# Side-chain replacements in a minibinder against a NifU-family protein

The target was the SUF system FeS assembly protein of the NifU family.

Target sequence: MDMYQENILDHYKHPRNKGKIEGADFQHREPNPLCGDVVEIYVKMADGKVVDLKWEGSGCAISQASASILYENLLGKTEDELNVLNVEKVLELLQTEVNPARMKCATLGLVALQKALQGQK

Starting binder sequence: SPRPIVLPRRFFEKMLREGGEEEVRNYLARIVKELGGEVKEVVFTDDFVVVFVDEESFEEVRSFFLDIYGLSRSEADRLYERYKREYLQ

The predicted pose of the binder on its target:
Amino acid sequence: MDMYQENILDHYKHPRNKGKIEGADFQHREPNPLCGDVVEIYVKMADGKVVDLKWEGSGCAISQASASILYENLLGKTEDELNVLNVEKVLELLQTEVNPARMKCATLGLVALQKALQGQK
Amino acid sequence: SPRPIVLPRRFFEKMLREGGEEEVRNYLARIVKELGGEVKEVVFTDDFVVVFVDEESFEEVRSFFLDIYGLSRSEADRLYERYKREYLQ
Repeated sequence: MDMYQENILDHYKHPRNKGKIEGADFQHREPNPLCGDVVEIYVKMADGKVVDLKWEGSGCAISQASASILYENLLGKTEDELNVLNVEKVLELLQTEVNPARMKCATLGLVALQKALQGQK
Repeated sequence: SPRPIVLPRRFFEKMLREGGEEEVRNYLARIVKELGGEVKEVVFTDDFVVVFVDEESFEEVRSFFLDIYGLSRSEADRLYERYKREYLQ
């Protein structure tokens, strides 16, 4: 039995941490120009750790659910822990196989985070 | 009247091996119900799993399945035409 599509459905219908943060320490809006999906992340840091995280977005079920799933796992993380996140970890969190045609959708939230961290540097 | 969503059988091969057609039916019913719809029938062929859903939820349910399985609208249309040609004539 494949329960993983139900988790994607849940996060798509009930995204966690949607919103914006004024004065975020890291912020970036990442569009997928091929399909019009978008994720914008806002991160607030204190004492070297993520203390608040919000995001906005629109697009396919995979891009939105994957952003929701990835981002809810980031509260309390250090910048070093954020910097080691990769595609393999995102796919692990989704707990399902992603069709290669949707791989760019699945990683959109990760790219938004990575670019947000680069933008502060 | 119920509307068909035609999906390649290969997307369900693990679930079919582990739990048979009943497991696939139960899975599809749960997904469609969470999307606000109702599965009316599931047809299994050698090449396809065809999910018939209520007309009102058809577009949302179809869109979700295309998203999670990585199918374009044109690919979905071609699957439907092949199913029609091979199994409904």

All structures and all changes in binding described here were predicted, not measured.

## Trial 1. E23→L and Y27→M

Replacing E23→L and Y27→M in helix 2 of the binder was predicted to be deleterious. Position 23 had no stable contact with the target before or after. Y27 had grazed target Q5, whereas methionine grazed target D2 and E6, so neither new hydrophobic side chain found a firm seat. The starting design remained the incumbent, the best design so far.

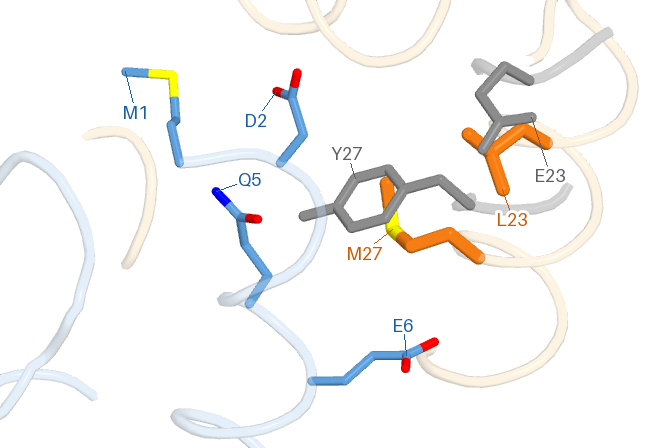
Y27→M and E23→L near target M1, D2, Q5 and E6, with old side chains gray, new ones orange and target residues blue. In every panel, a dashed line is a polar contact in that particular model; the discussion ignores those that don't recur across predictions.

## Trial 2. Y27→F and R30→I

The helix 2 pair Y27→F and R30→I was expected to hurt. Phenylalanine packed against target D2 and Q5, but isoleucine only brushed target E6, with which R30 had formed a salt bridge. Binder I31 and I68 lost their packing on target E6 and I62, respectively. These losses may have outweighed both the new packing and a new salt bridge from binder D67 to target R102.

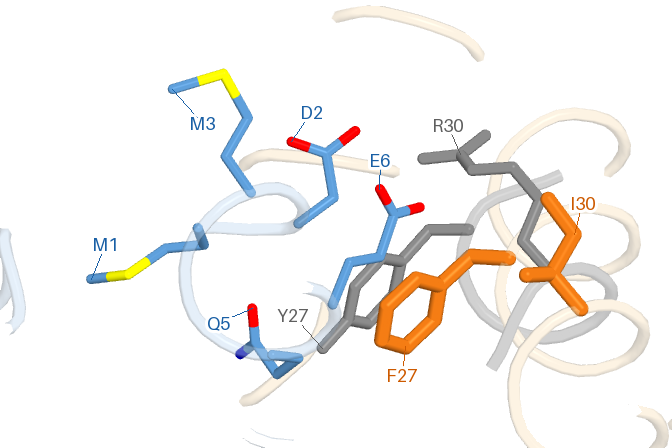
Y27→F and R30→I beside target D2, Q5 and E6.

## Trial 3. M15→V and L66→E

Together, M15→V in helix 1 and L66→E in helix 3 were predicted to be neutral. Valine made marginal contact with target D2, where methionine had no steady partner. Position 66 kept its hydrogen bond to target R102, a backbone interaction that needs no particular side chain. Binder D67 again formed a salt bridge with R102, but the incumbent was retained.

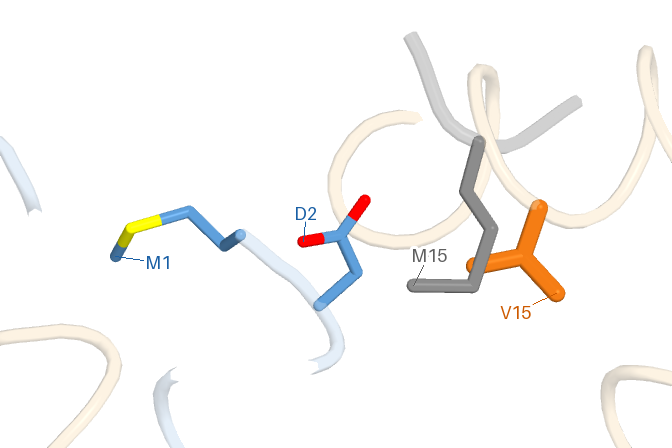
M15→V with target M1 and D2.

## Trial 4. E23→L and L66→I

With E23→L and L66→I, the design was less likely to bind, by the model. The previously unengaged position 23 now rested against target M1, position 66 kept its backbone bond to target R102, and binder D67 gained the salt bridge to R102. These contacts did not explain the decline.

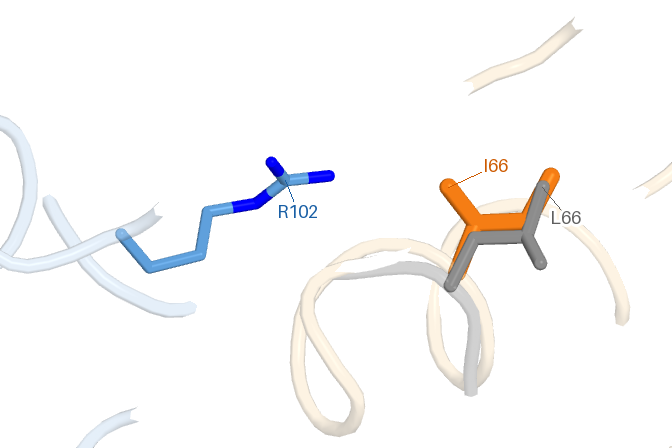
L66→I next to target R102.

## Trial 5. M15→Q and R30→K

The replacements M15→Q and R30→K were predicted to be harmful. Position 15 still lacked a stable contact, lysine preserved the salt bridge to target E6, and binder D67 gained one to target R102. As in trial 2, however, binder I31 and I68 lost their packing on target E6 and I62, suggesting that positive charge alone might not reproduce the role of arginine.

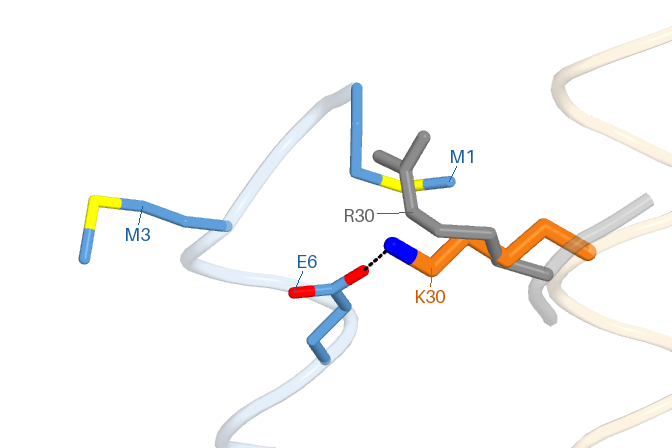
R30→K with target M1, M3 and E6.

## Trial 6. F11→D and F52→Y

Combining F11→D in helix 1 with F52→Y in strand 3 was predicted to be beneficial. Neither position steadily touched the target before or after, so direct contacts offered no explanation. The more polar side chains may have acted through the binder's own fold, and their contributions could not be separated. This variant became the incumbent.

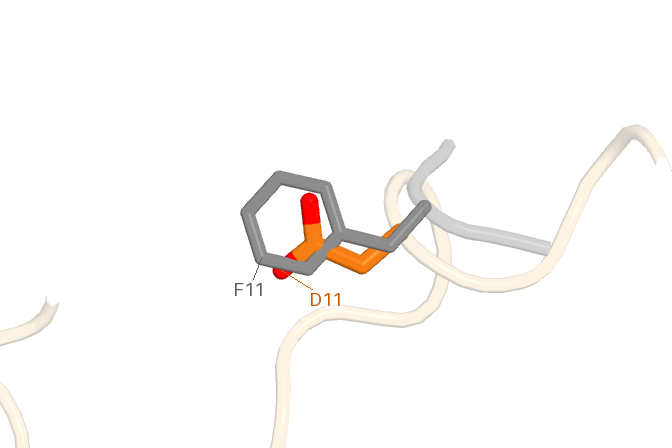
F11→D, with no target residue close enough to be drawn.

## Trial 7. K14→R and F64→Y

On the new incumbent, K14→R in helix 1 and F64→Y in helix 3 were expected to hurt. Arginine lost the faint contact of lysine with target D2. F64 had packed against target I8, L9, Y12 and A61, and tyrosine kept all but I8. Binder Y27 and I31 also lost their packing on target E6. The reduced packing may have cost more than was gained from a salt bridge between binder D67 and target R102.

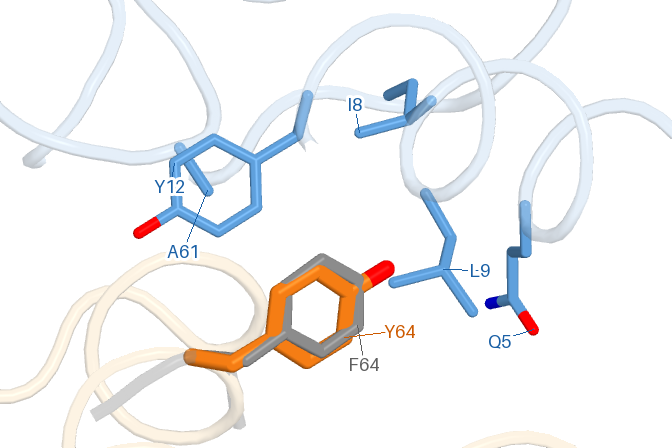
F64→Y among target Q5, I8, L9, Y12 and A61.

## Trial 8. F64→I and Y69→S

The helix 3 replacements F64→I and Y69→S were predicted to be strongly deleterious. F64 had covered the largely hydrophobic patch around target L9 and Y12, and the backbone of Y69 had hydrogen-bonded to target N99. The variant could not be placed reliably on the target. Removing two aromatic rings plausibly weakened packing at the interface or within the binder.

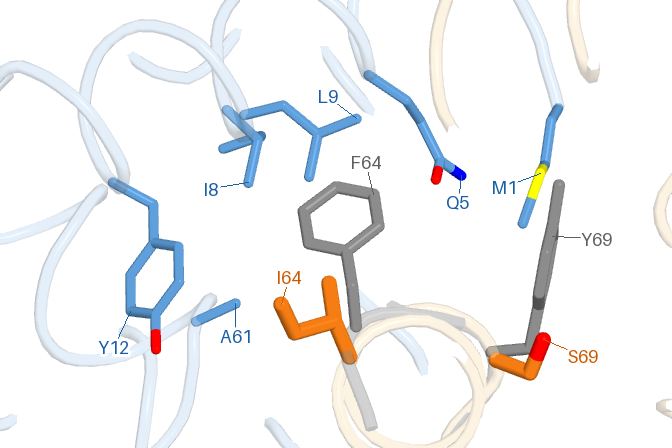
F64→I and Y69→S with target I8, L9, Y12 and A61.

## Trial 9. E23→L and L35→E

A variant carrying E23→L and L35→E in helix 2 was far less likely to bind, by the model. In this incumbent, E23 packed against and hydrogen-bonded to target Y4, while L35 lay against target L9 and K13. No dependable binding arrangement emerged for the variant. A leucine side chain cannot form that hydrogen bond, and a carboxylate is costly to bury against L9, so either replacement could have contributed.

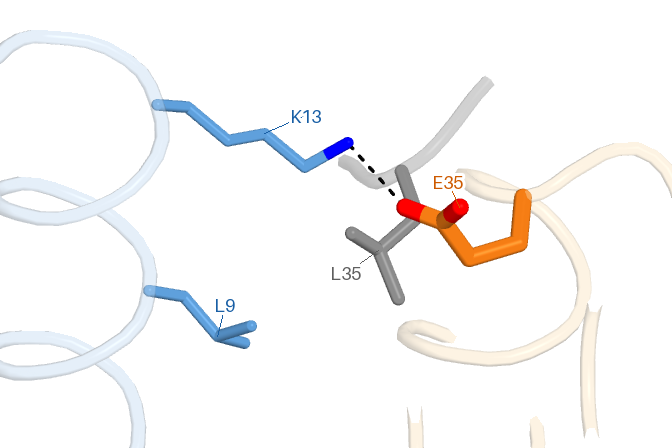
L35→E beside target L9 and K13.

## Trial 10. E23→K and E34→Y

Introducing E23→K and E34→Y into helix 2 was predicted to be very harmful. Lysine gave up both contacts with target Y4. Tyrosine kept the packing on target L9 but exchanged a hydrogen bond to target H14 for packing and a hydrogen bond with target D10. Binder Y27 also lost its packing on target E6. The new D10 contacts apparently could not make up for those removed.

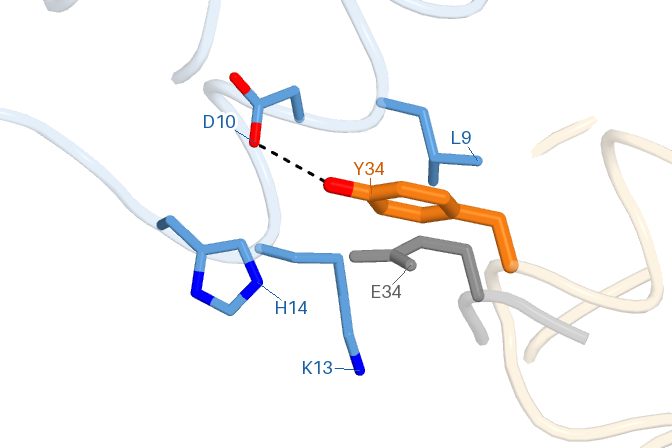
E34→Y with target L9, D10, K13 and H14.

## Trial 11. L66→D and D67→F

The adjacent replacements L66→D and D67→F were expected to hurt severely. Both original residues had bonded through their backbones to target R102, and D67 had also nestled against target C60 and A61, hydrogen-bonding to the A61 backbone. The variant's position on the target was uncertain. A bulky ring unable to accept that hydrogen bond probably suited the site poorly, although D66 may have contributed.

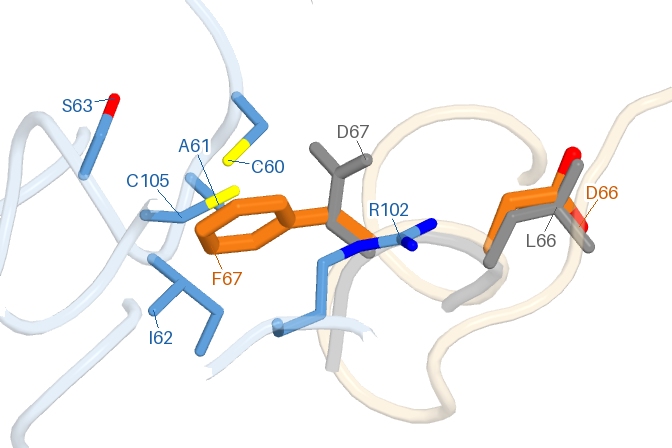
D67→F and L66→D, laid onto the earlier design's pose, near target C60, A61, I62 and R102.

## Trial 12. R30→L and D67→Q

Pairing R30→L with D67→Q was predicted to be highly deleterious. R30 had formed the salt bridge to target E6, and D67 had engaged target C60, A61 and R102. The modelled complex was too uncertain for new contacts to be assigned. Both replacements removed a charge, which may have loosened two separate anchors at once.

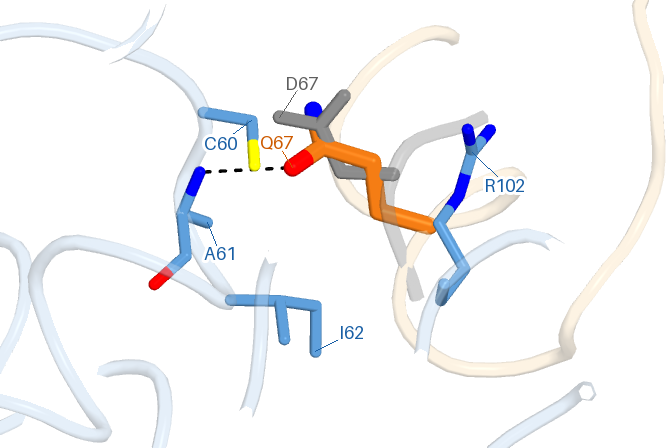
D67→Q with target C60, A61, I62 and R102.

## Trial 13. E23→S and F64→N

By the model, E23→S with F64→N made binding much less likely. The variant had no well-defined placement. Serine was perhaps too short to reach target Y4 as glutamate had, and a small, polar asparagine was probably a poor substitute for the ring against target I8, L9, Y12 and A61.

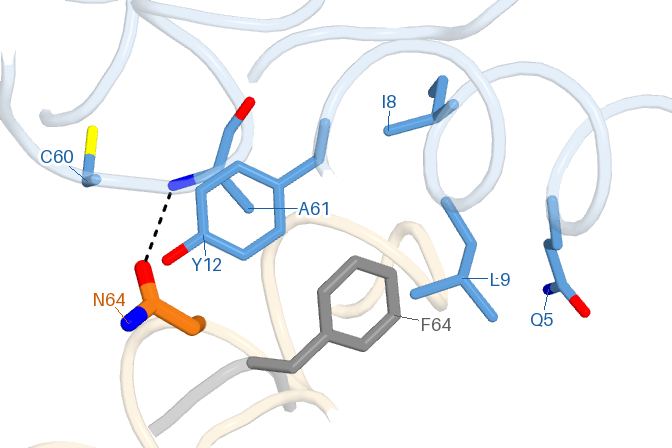
F64→N among target I8, L9, Y12 and A61.

## Trial 14. R30→M and L66→V

The combination of R30→M and L66→V was predicted to be harmful. Methionine offered target E6 only packing in place of a salt bridge, and binder Y27 and I31 no longer packed against E6. Valine kept the backbone bond to target R102, which gained a salt bridge from binder D67. The losses around E6 therefore seemed the likelier cause.

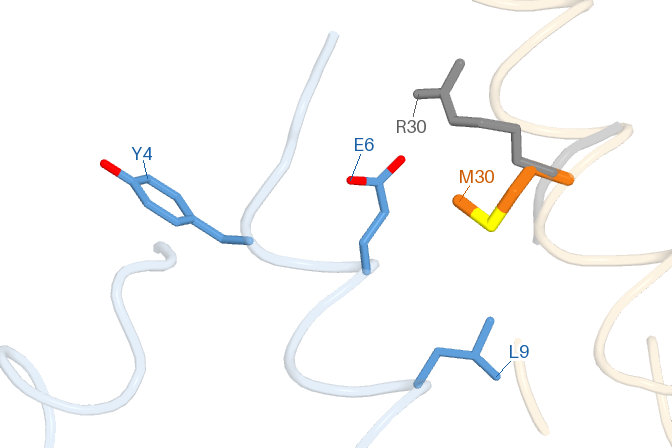
R30→M near target Y4, E6 and L9.

## Trial 15. E23→F and L35→D

Replacing E23→F and L35→D was expected to hurt greatly. E23 had engaged target Y4, and L35 target L9 and K13, but the variant yielded no trustworthy complex for comparison. As in trial 9, a nonpolar residue at 23 accompanied an acid at 35, so a lost hydrogen bond and a poorly accommodated charge were both possible causes.

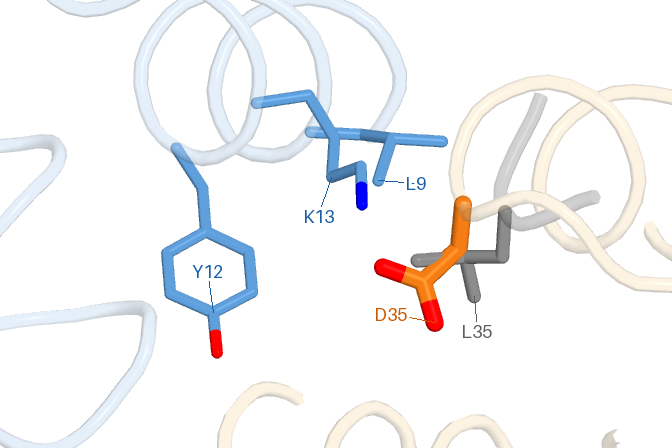
L35→D, laid onto the earlier design's pose, with target L9, Y12 and K13.

## Trial 16. I31→Y and S63→N

Together, I31→Y in helix 2 and S63→N in helix 3 were predicted to be helpful. Tyrosine kept the packing of isoleucine on target E6 and L9, extended it to target Q5, and hydrogen-bonded to the backbones of Q5 and E6. Position 63 had no stable contact in either form.

Elsewhere, binder Y27 traded packing on target E6 for a hydrogen bond to Q5, binder L35 reached target Y12, and binder D67 exchanged its backbone bond to target R102 for a salt bridge. The contacts pointed to Y31, although its effect was not isolated. Both replacements entered the incumbent.

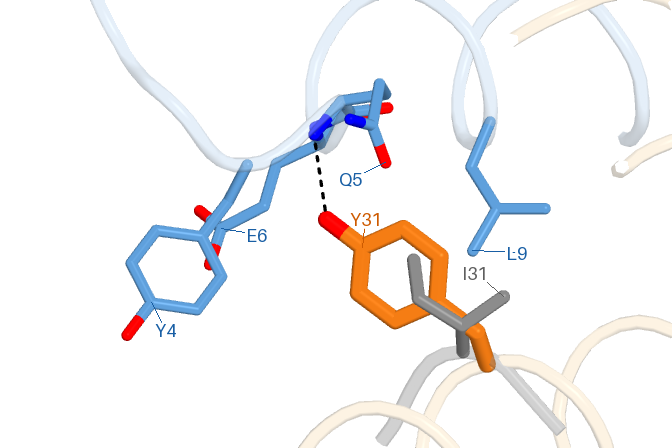
I31→Y with target Y4, Q5, E6 and L9.

## Trial 17. Y31→V and F64→Y

With Y31→V and F64→Y, the design was more likely to bind than the incumbent, by the model. Valine retained only the packing on target L9, tyrosine at 64 met target L9, Y12 and A61 just as phenylalanine had, and binder I68 lost its packing on target I8. The contacts thus did not account for the gain. F64→Y had been part of an unfavorable pair in trial 7, so its effect may have depended on, or been masked by, other replacements. The variant became the incumbent.

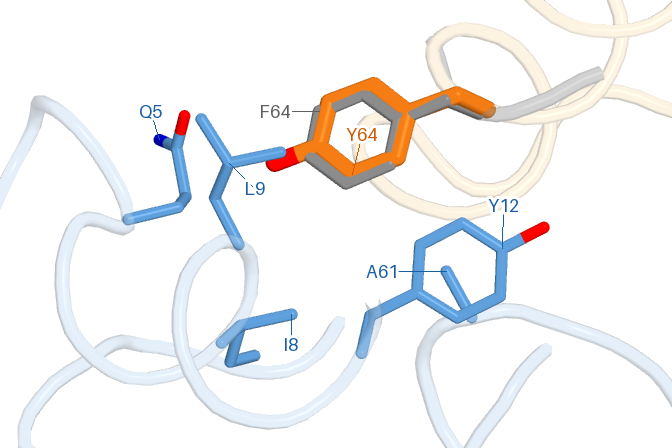
F64→Y beside target Q5, I8, L9, Y12 and A61.

## The final design and what the predictions favored

The design from trial 17 was the best overall and was predicted to be far more likely to bind than the start. It carried F11→D, I31→V, F52→Y, S63→N and F64→Y, and its interface was modelled with confidence.

Final binder sequence: SPRPIVLPRRDFEKMLREGGEEEVRNYLARVVKELGGEVKEVVFTDDFVVVYVDEESFEEVRNYFLDIYGLSRSEADRLYERYKREYLQ

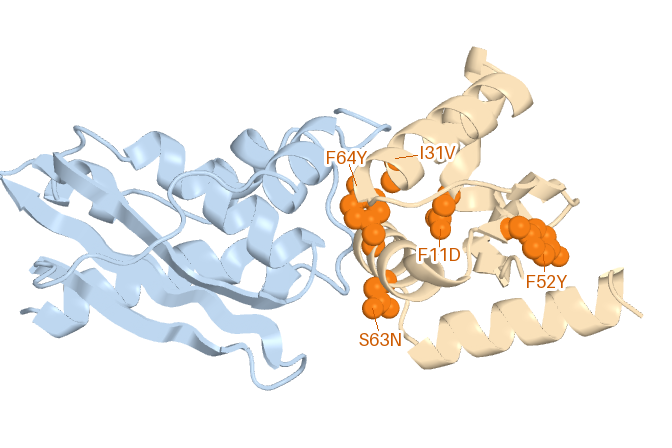
The final complex, with the target pale blue, the binder pale orange and side chains that differ from the start as orange spheres.

The predictions favored hydrophobic cover for target L9, Y12 and A61, supplied by an aromatic ring at binder position 64, leucine at 35 and, alongside Y64, valine at 31. Polar contacts surrounded this center: binder E23, Y27, E34 and E60 paired with target Y4, Q5, H14 and K13, respectively. Aspartate at binder position 67 engaged the target's A61 backbone and R102, although its salt bridge also appeared in rejected variants and did not suffice alone. Binder positions 66 and 71 held target R102, and position 69 held target N99, through backbone hydrogen bonds. Arginine was favored at binder position 30, even though its salt bridge to target E6 was not among the final contacts.

Because replacements came in pairs, preferences at single positions remained inferences. With that caveat, the predictions favored avoiding acids at binder position 35, non-aromatic residues at 64, and the removal of E23, R30 or D67.